The binder covers a largely helical surface of an ADP-ribosylglycohydrolase family protein from Antribacter, where aromatic and aliphatic side chains lie among charged ones.

Target sequence: MKPGRNDIDSLSAGDAGALCCATAIRWGGALGAIAEGFELGSDYNLVDRGVRAALSRHQGGEFQRDVISEGHAASWLLGTILFEKGELATFLTQGIVVADYAMMTARDGDGGSVLKVTLKRAMETARLWPWPVGLVPFSSLAELESKCQEDDLARILSGGTASLVAGADVEAQRFRSIAEARQPPPTGT

Starting binder: NNKEIKDKAYEIVKEAFEKFEDDDEIVEEVLKRLKEIGLKKVTEEQVKNLITMYVKGVKFDKSN

A model of the two together, with the target as the first chain:
């Protein structure tokens, strides 16, 4: 990997937290689409707002405690009610964990340790994605996720957190298209 | 009712932390009680994730 683990270890807690948020935002494209399929889109929107508020905090913005707390509460709700929703619930649950951990970096200063867990969980989740991706040149979601992690690290090392939002938004649209193209979950699963 | 399930799950996790200090005992207690309230498909991994989210949320609320 061009940017490597040593580069990750050198990041400030704030920069690492920002990467956690960017990861959560891109997965949020797929997870938002999945949540909408369960009629939980409104709850997922609160999660997304919380993650974006945390990212804004890492970029020097105001500490939007209430927005983040609301996002965390929505994450908790989603994390409990998805136990019974079949195989797609596993992917939604993993994404909710990533998003919740990212939101919590806004205060805790533990962004570095959270980032390592985040990147590992995102890769593991992507490797388990069983549906075709259909996005040239990527043959798997793991390949796309690996590229996204590499791009994000390069962005923050070269330009700081300022470019992460635009990158994450582009990535989120790709993840959303992938989730939508795979077909909705089978009814009753 | 999603809100009721969420509230019961929160109480289950909270009570497990009040009763036990050992992480394995907390996980075992939460898993057992979640299944008792009807969440038959819940896994140990899902319980560990929920517990971690709880701890991070409590820490977030207490900091500063």
């Amino acid at each position: 990997m061009k940017p490597g683990r040593n580069d990750i270890d050198s990041l400030s807690a704030g920069d690492a937290g920002a990467l956690c948020c960017a990861t959560a935002i891109r997965w949020g494209g797929a997870l938002g689409a999945i949540a909408e399929g369960f009629e939980l889109g409104s709850d997922y929107n609160l999660v997304d707002r919380g993650v974006r508020a945390a990212l804004s905090r890492h970029q020097g913005g105001e500490f939007q405690r209430d927005v983040i707390s609301e996002g965390h509460a929505a994450s908790w709700l989603l994390g409990t009610i998805l136990f019974e929703k079949g195989e797609l619930a596993t992917f939604l649950t993993q994404g909710i964990v990533v998003a919740d951990y990212a939101m919590m970096t806004a205060r805790d200063g533990d962004g570095g340790s959270v980032l390592k867990v985040t990147l590992k969980r995102a890769m593991e989740t992507a490797r388990l994605w069983p549906w075709p991706v259909g996005l040239v040149p990527f043959s798997s979601l793991a390949e796309l996720e690996s590229k996204c992690q590499e791009d994000d690290l390069a962005r923050i090392l070269s330009g700081g957190t300022a470019s992460l939002v635009a990158g994450a938004d582009v990535e989120a649209q790709r993840f959303r298209s992938i989730a939508e193209a795979r077909q909705p979950p089978p009814t009753g699963t | 009712n999603n809100k009721e399930i969420k509230d019961k799950a929160y109480e289950i996790v909270k009570e497990a932390f009040e009763k036990f200090e050992d992480d394995d005992e907390i996980v075992e207690e939460v898993l057992k009680r979640l299944k008792e309230i009807g969440l038959k498909k819940v896994t140990e991994e899902q319980v560990k994730n929920l517990i971690t989210m709880y701890v991070k949320g409590v820490k977030f609320d207490k900091s500063n």

The binder's first and third helices meet around the target's Trp76. The third runs from the target's Phe83 past Val97, Tyr101 and Met104 to Arg107, while a binder loop lies against the target's Glu84. All structures and outcomes here are computed, with a model's score for the interface standing in for measured binding.

The Y10F/F60I mutant is predicted to bind more weakly than the start. In the starting design, the binder's Tyr10 rests on the target's Trp76, and its Phe60 nestles among the target's Phe63, Arg65, Ile68, Met104 and Arg107. The mutant cannot be placed reliably, so the cost of losing the hydroxyl cannot be separated from that of losing the ring.

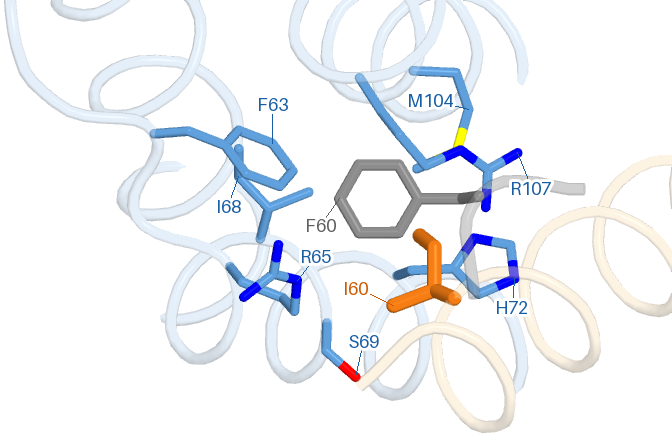
F60I near the target's Phe63, Ile68 and Arg107, with the old side chain gray, the new one orange and target residues blue. These views use one predicted model apiece and draw its polar contacts as dashes; the description keeps to bonds found in a majority of the models.

L50F/Y54I brings a large predicted loss. Both original residues, in the binder's third helix, contact the target's Trp76, and Leu50 also reaches Thr80 and Phe83. Enlarging one and shrinking the other may spoil the fit, though the mutant's pose is too uncertain to tell.

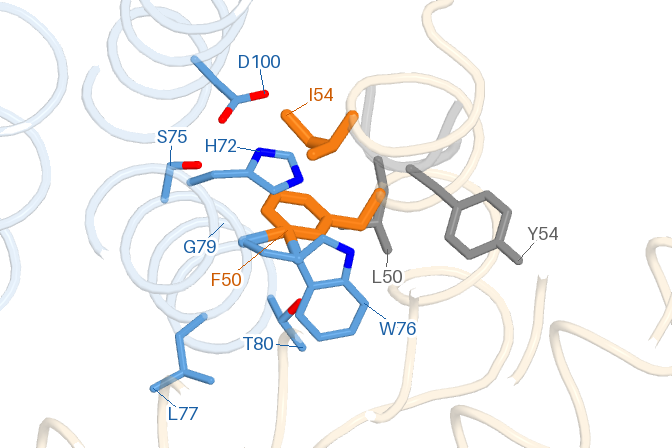
L50F/Y54I beside the target's His72, Trp76 and Thr80.

With Q46H, predicted affinity increases, and the mutant becomes the running best. Like the glutamine, this third-helix histidine leans on the target's Phe83, but it adds a hydrogen bond to the backbone of Gly79. A ring that can both pack and bond plausibly outweighs the contacts lost elsewhere with the target's Thr80 and Glu84.

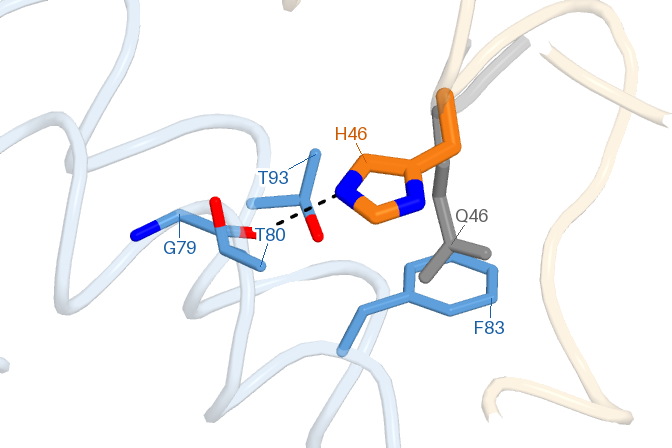
Q46H with the target's Gly79, Thr80 and Phe83.

K6F/A9V is inferior to the running best by the score. In the binder's first helix, Lys6 lies against the target's Trp76 and Leu77, while Ala9 only grazes Trp76 and Thr80. Extra bulk may crowd this spot, but there is no dependable pose to show it.

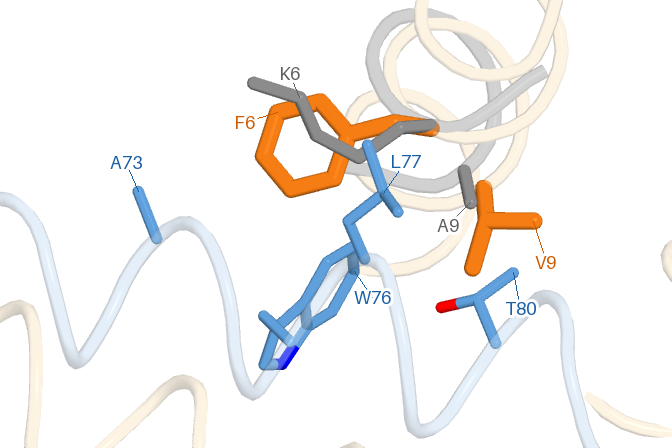
K6F/A9V facing the target's Trp76, Leu77 and Thr80.

F60I on its own weakens the modelled interaction. The phenylalanine packs against the target's Phe63, Ile68, Met104 and Arg107 and makes a backbone hydrogen bond with Arg65; isoleucine merely brushes Arg107. The shorter, branched side chain apparently cannot fill the space the ring occupies.

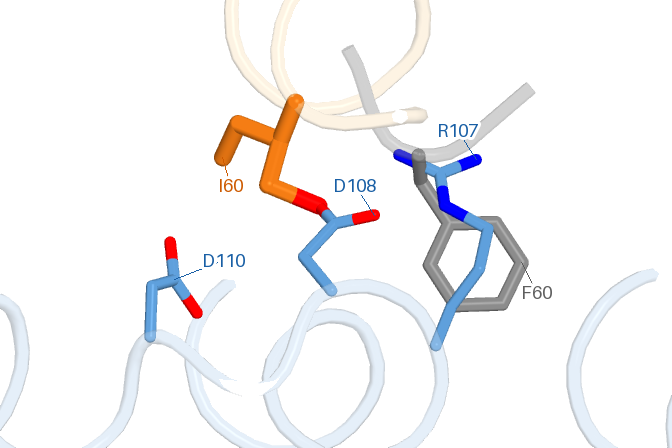
F60I near the target's Arg107, Asp108 and Asp110, with the old binder laid onto the new pose.

Y54L is predicted to bind far more weakly. It removes the binder's tyrosine from the target's Trp76, and no trustworthy pose emerges. Together with the earlier mutant carrying isoleucine here, this suggests that an aliphatic side chain is a poor substitute for the broad aromatic face.

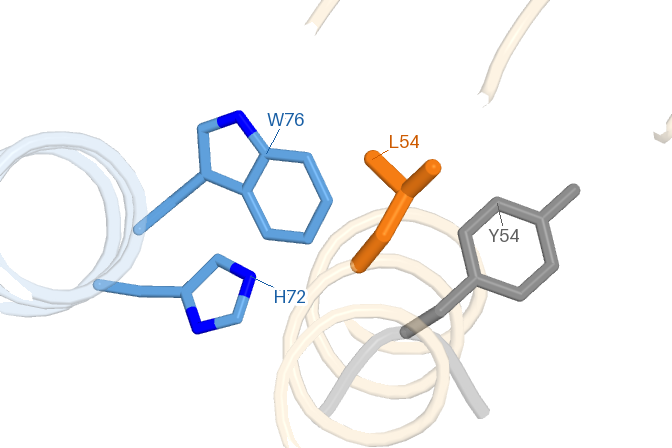
Y54L beside the target's His72 and Trp76.

K56I/D61E gives a large predicted gain, and both changes enter the running best. The binder's Lys56 packs on the target's Tyr101 and Met104 and forms a salt bridge with Asp110. Isoleucine gives up the bridge, keeps the packing and also meets Asp100. The binder's Glu61 makes a backbone hydrogen bond with the target's Arg65, which the aspartate hardly reaches. A nonpolar side chain may suit the tyrosine and methionine better, but the two changes share the credit.

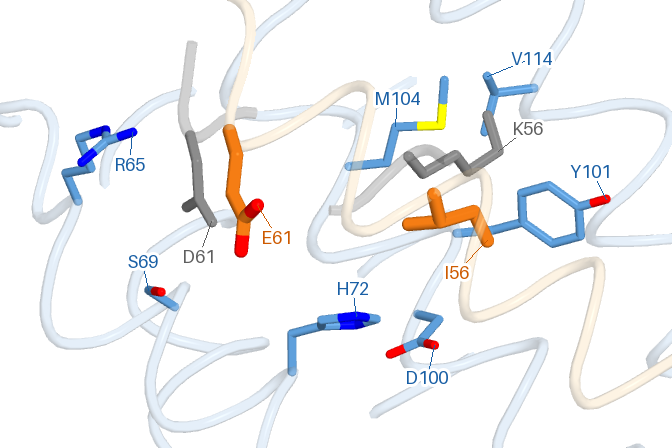
K56I/D61E with the target's Arg65, Asp100, Tyr101 and Met104.

Predicted affinity decreases sharply with M53R/K62L. The binder's Met53 sits centrally, against the target's Trp76, Val97 and Asp100. Arginine loses Val97, although it reaches Ser75 and Ile96 and bonds to the backbone of Thr93. At binder position 62, a faint touch on the target's Arg107 disappears. Burying a charge at position 53 is a plausible cost, though that change is not tested alone.

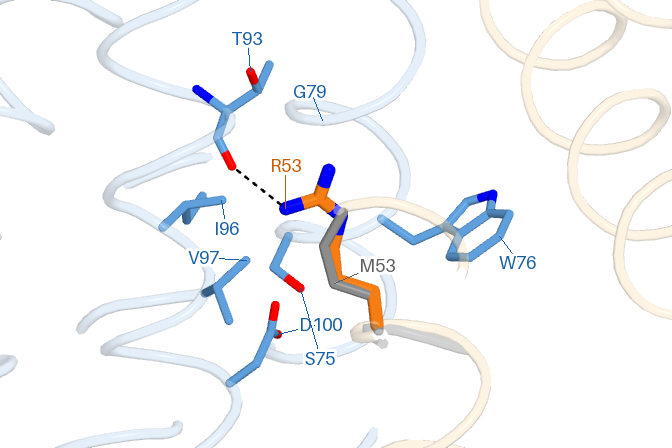
M53R among the target's Trp76, Thr93, Val97 and Asp100.

K6L/Y10G is far inferior by the score. The binder's Leu6 spreads onto the target's Thr80 and Ile81 but lacks the lysine's backbone hydrogen bond with Trp76. Glycine at position 10 all but abandons that tryptophan and may also loosen the first helix. Either change could be responsible.

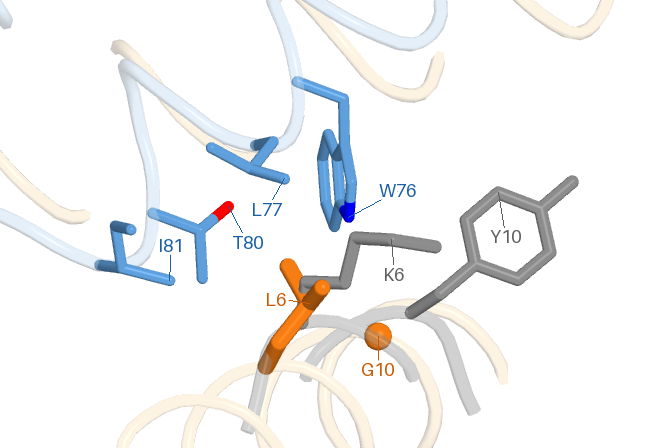
K6L/Y10G with the target's Trp76, Leu77, Thr80 and Ile81.

The modelled interaction gets stronger with K6A/T52I, and both changes are carried forward. The binder's Ala6 no longer packs on the target's Trp76 but keeps the backbone bond to it and the contact with Leu77, which the binder's Asn2 now joins. Its Ile52, like the threonine, rests on the target's Tyr101. A closer approach of the first helix or a more hydrophobic partner for the tyrosine could explain the gain.

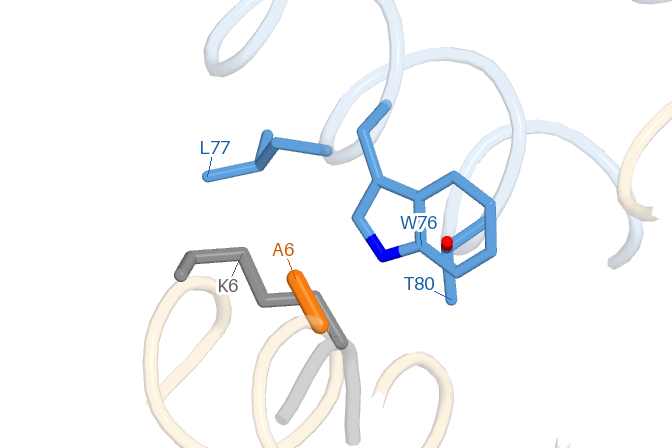
K6A opposite the target's Trp76, Leu77 and Thr80.

K41R leaves predicted affinity about the same and is not kept. In the binder's loop, arginine preserves the lysine's packing and backbone hydrogen bond with the target's Glu84. It also touches Phe83, without evident benefit.

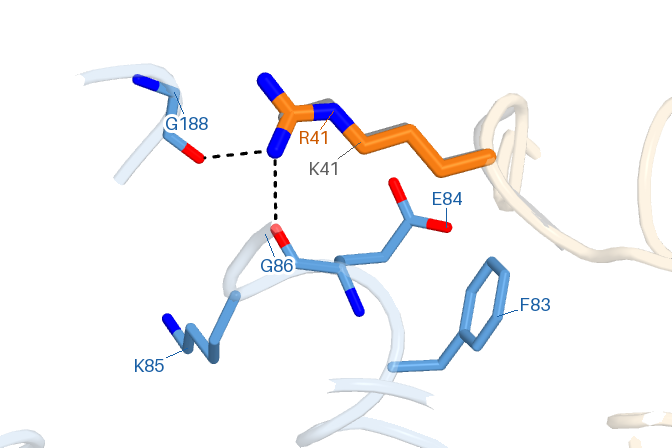
K41R beside the target's Phe83 and Glu84.

I56P causes a large predicted loss. Proline holds none of the isoleucine's contacts with the target's Asp100, Tyr101 and Met104, and the binder's Phe60 also stops packing on the target's Phe63, Arg65 and Ile68. Lacking a backbone amide hydrogen, proline probably distorts the third helix, spreading the damage a turn further along.

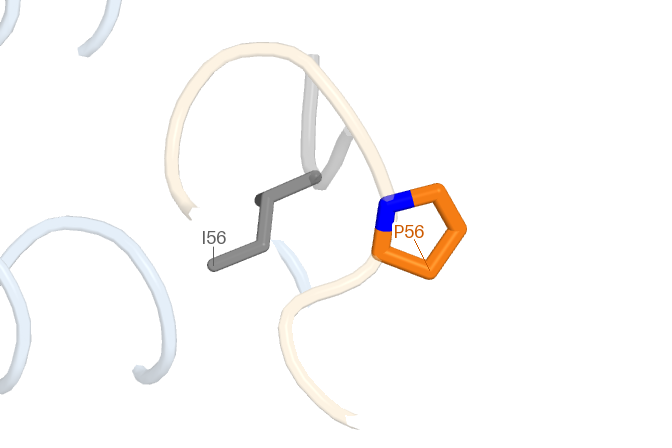
I56P with the old binder laid onto the new pose and no target residue close enough to draw.

A6K/E61D, which restores two starting residues, is predicted to bind more weakly. The binder's Lys6 packs on the target's Trp76, Leu77 and Thr80, but its Asn2 leaves Leu77. At binder position 61, both acids only skim the target's Arg65. The result suggests that at least one of Ala6 and Glu61 contributes, without showing which.

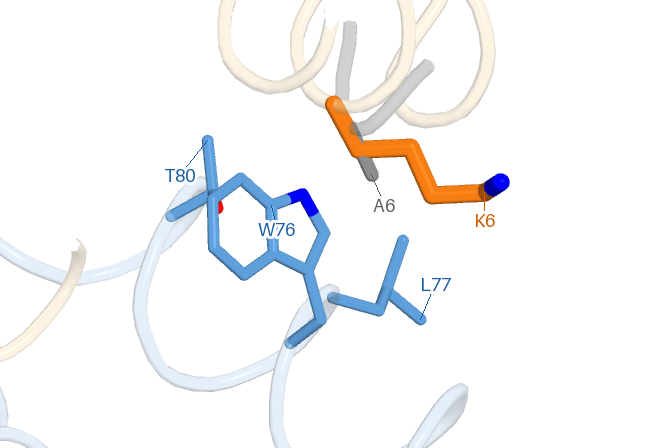
A6K with the target's Trp76, Leu77 and Thr80.

With A6L/N49Q, the modelled interaction gets much weaker. Leucine again extends to the target's Thr80 and Ile81 without the backbone bond to Trp76, and the binder's Val13 slips off that tryptophan. In the third helix, Gln49 touches the target's Gln94 in place of the asparagine's packing on Thr93 and Val97 and hydrogen bond to Arg121. Either larger side chain may disturb the seating of its helix.

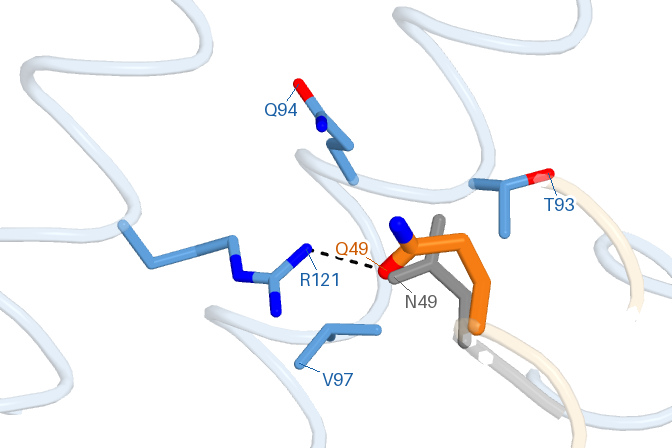
N49Q near the target's Thr93, Gln94, Val97 and Arg121.

I5V/K41F is about level by the score, so the running best stands. Valine in the binder's first helix keeps the isoleucine's contact with the target's Ile81. Phenylalanine loses the lysine's backbone bond and most of its contact with the target's Glu84, suggesting that this loop position contributes little.

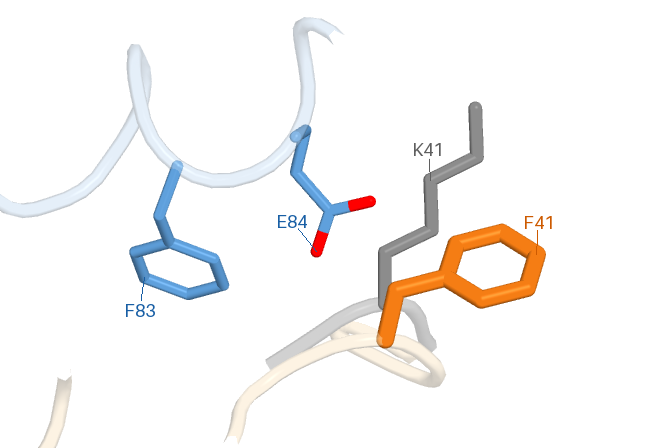
K41F next to the target's Phe83 and Glu84.

Y10R makes little difference to predicted binding and is not adopted. Arginine lies against the target's Trp76 as the tyrosine does. Its long chain and flat, charged tip can both pair with an indole ring, which may explain why it is tolerated.

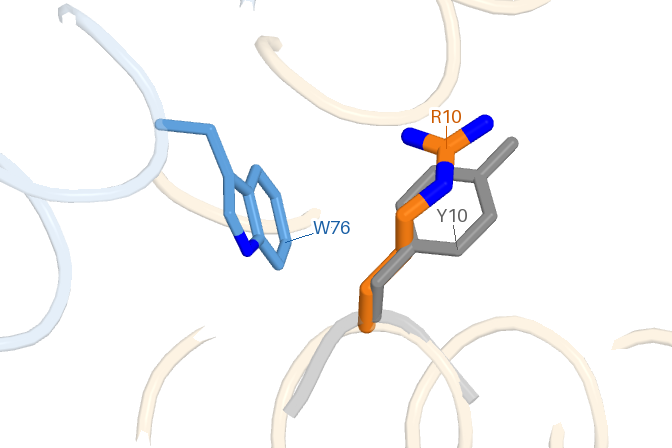
Y10R against the target's Trp76.

I52N/F60D is predicted to bind much more weakly. The binder's Asn52 only glances off the target's Tyr101 and Arg121. Its Asp60 forms a salt bridge with the target's Arg107 but forfeits the ring's contacts with Phe63, Arg65 and Ile68. The new charge pair seems unable to repay the packing lost at the two positions.

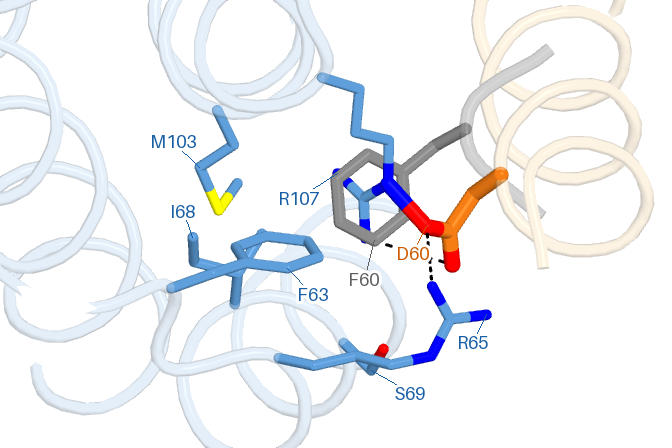
F60D with the target's Phe63, Arg65, Ile68 and Arg107.

A6S leaves the modelled interaction essentially unchanged, and alanine stays. Serine retains both the backbone bond to the target's Trp76 and the contact with Leu77, suggesting that small size matters more here than polarity.

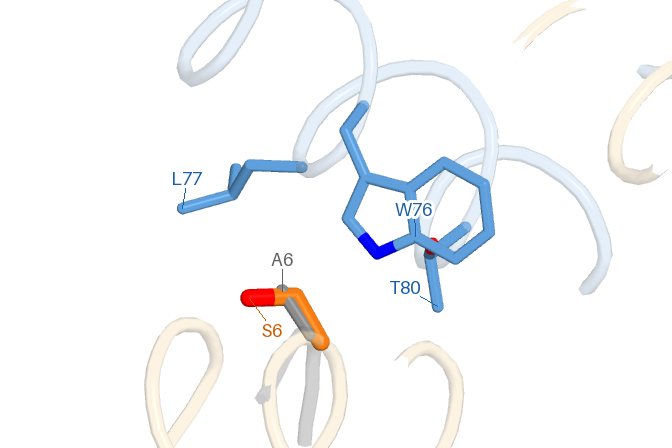
A6S facing the target's Trp76, Leu77 and Thr80.

The best design overall carries K6A/Q46H/T52I/K56I/D61E. It is far superior to the start by the score, and its interface is confidently predicted.

Final binder: NNKEIADKAYEIVKEAFEKFEDDDEIVEEVLKRLKEIGLKKVTEEHVKNLIIMYVIGVKFEKSN

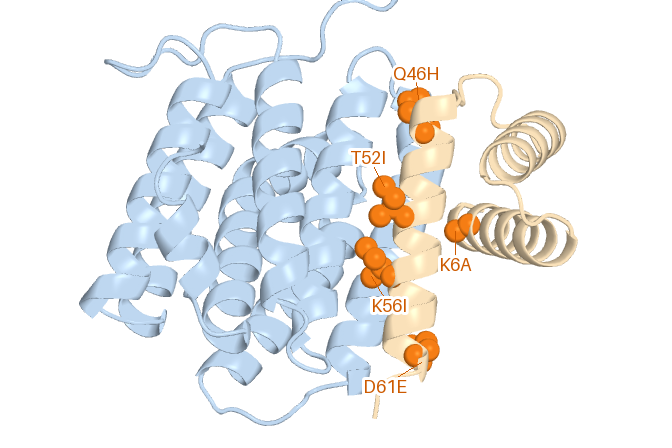
The final complex, with the target pale blue, the binder pale orange and side chains that differ from the start as orange spheres.

The predictions favor a binder whose intact third helix lays aromatic and nonpolar side chains along this target. The clearest preferences are Tyr54 against the target's Trp76, Phe60 among the target's Phe63, Arg65, Ile68 and Arg107, and His46 on the target's Phe83, where it hydrogen-bonds to Thr90 in the final model. Paired changes also point to isoleucine at binder positions 52 and 56 over the target's Tyr101, and to keeping the binder's Asn49, Leu50, Met53 and Glu61. In the first helix, the predictions favor alanine or serine at position 6, and tyrosine or arginine at position 10 to cover the target's Trp76. Binder positions 5 and 41 appear tolerant.

The predictions argue against proline at binder position 56 and aliphatic replacements for the rings at 54 and 60. Less certainly, they disfavor bulk at 6, glycine at 10 and charge at 53 or 60. On this surface, well-fitted packing appears to be worth more than a salt bridge gained at its expense.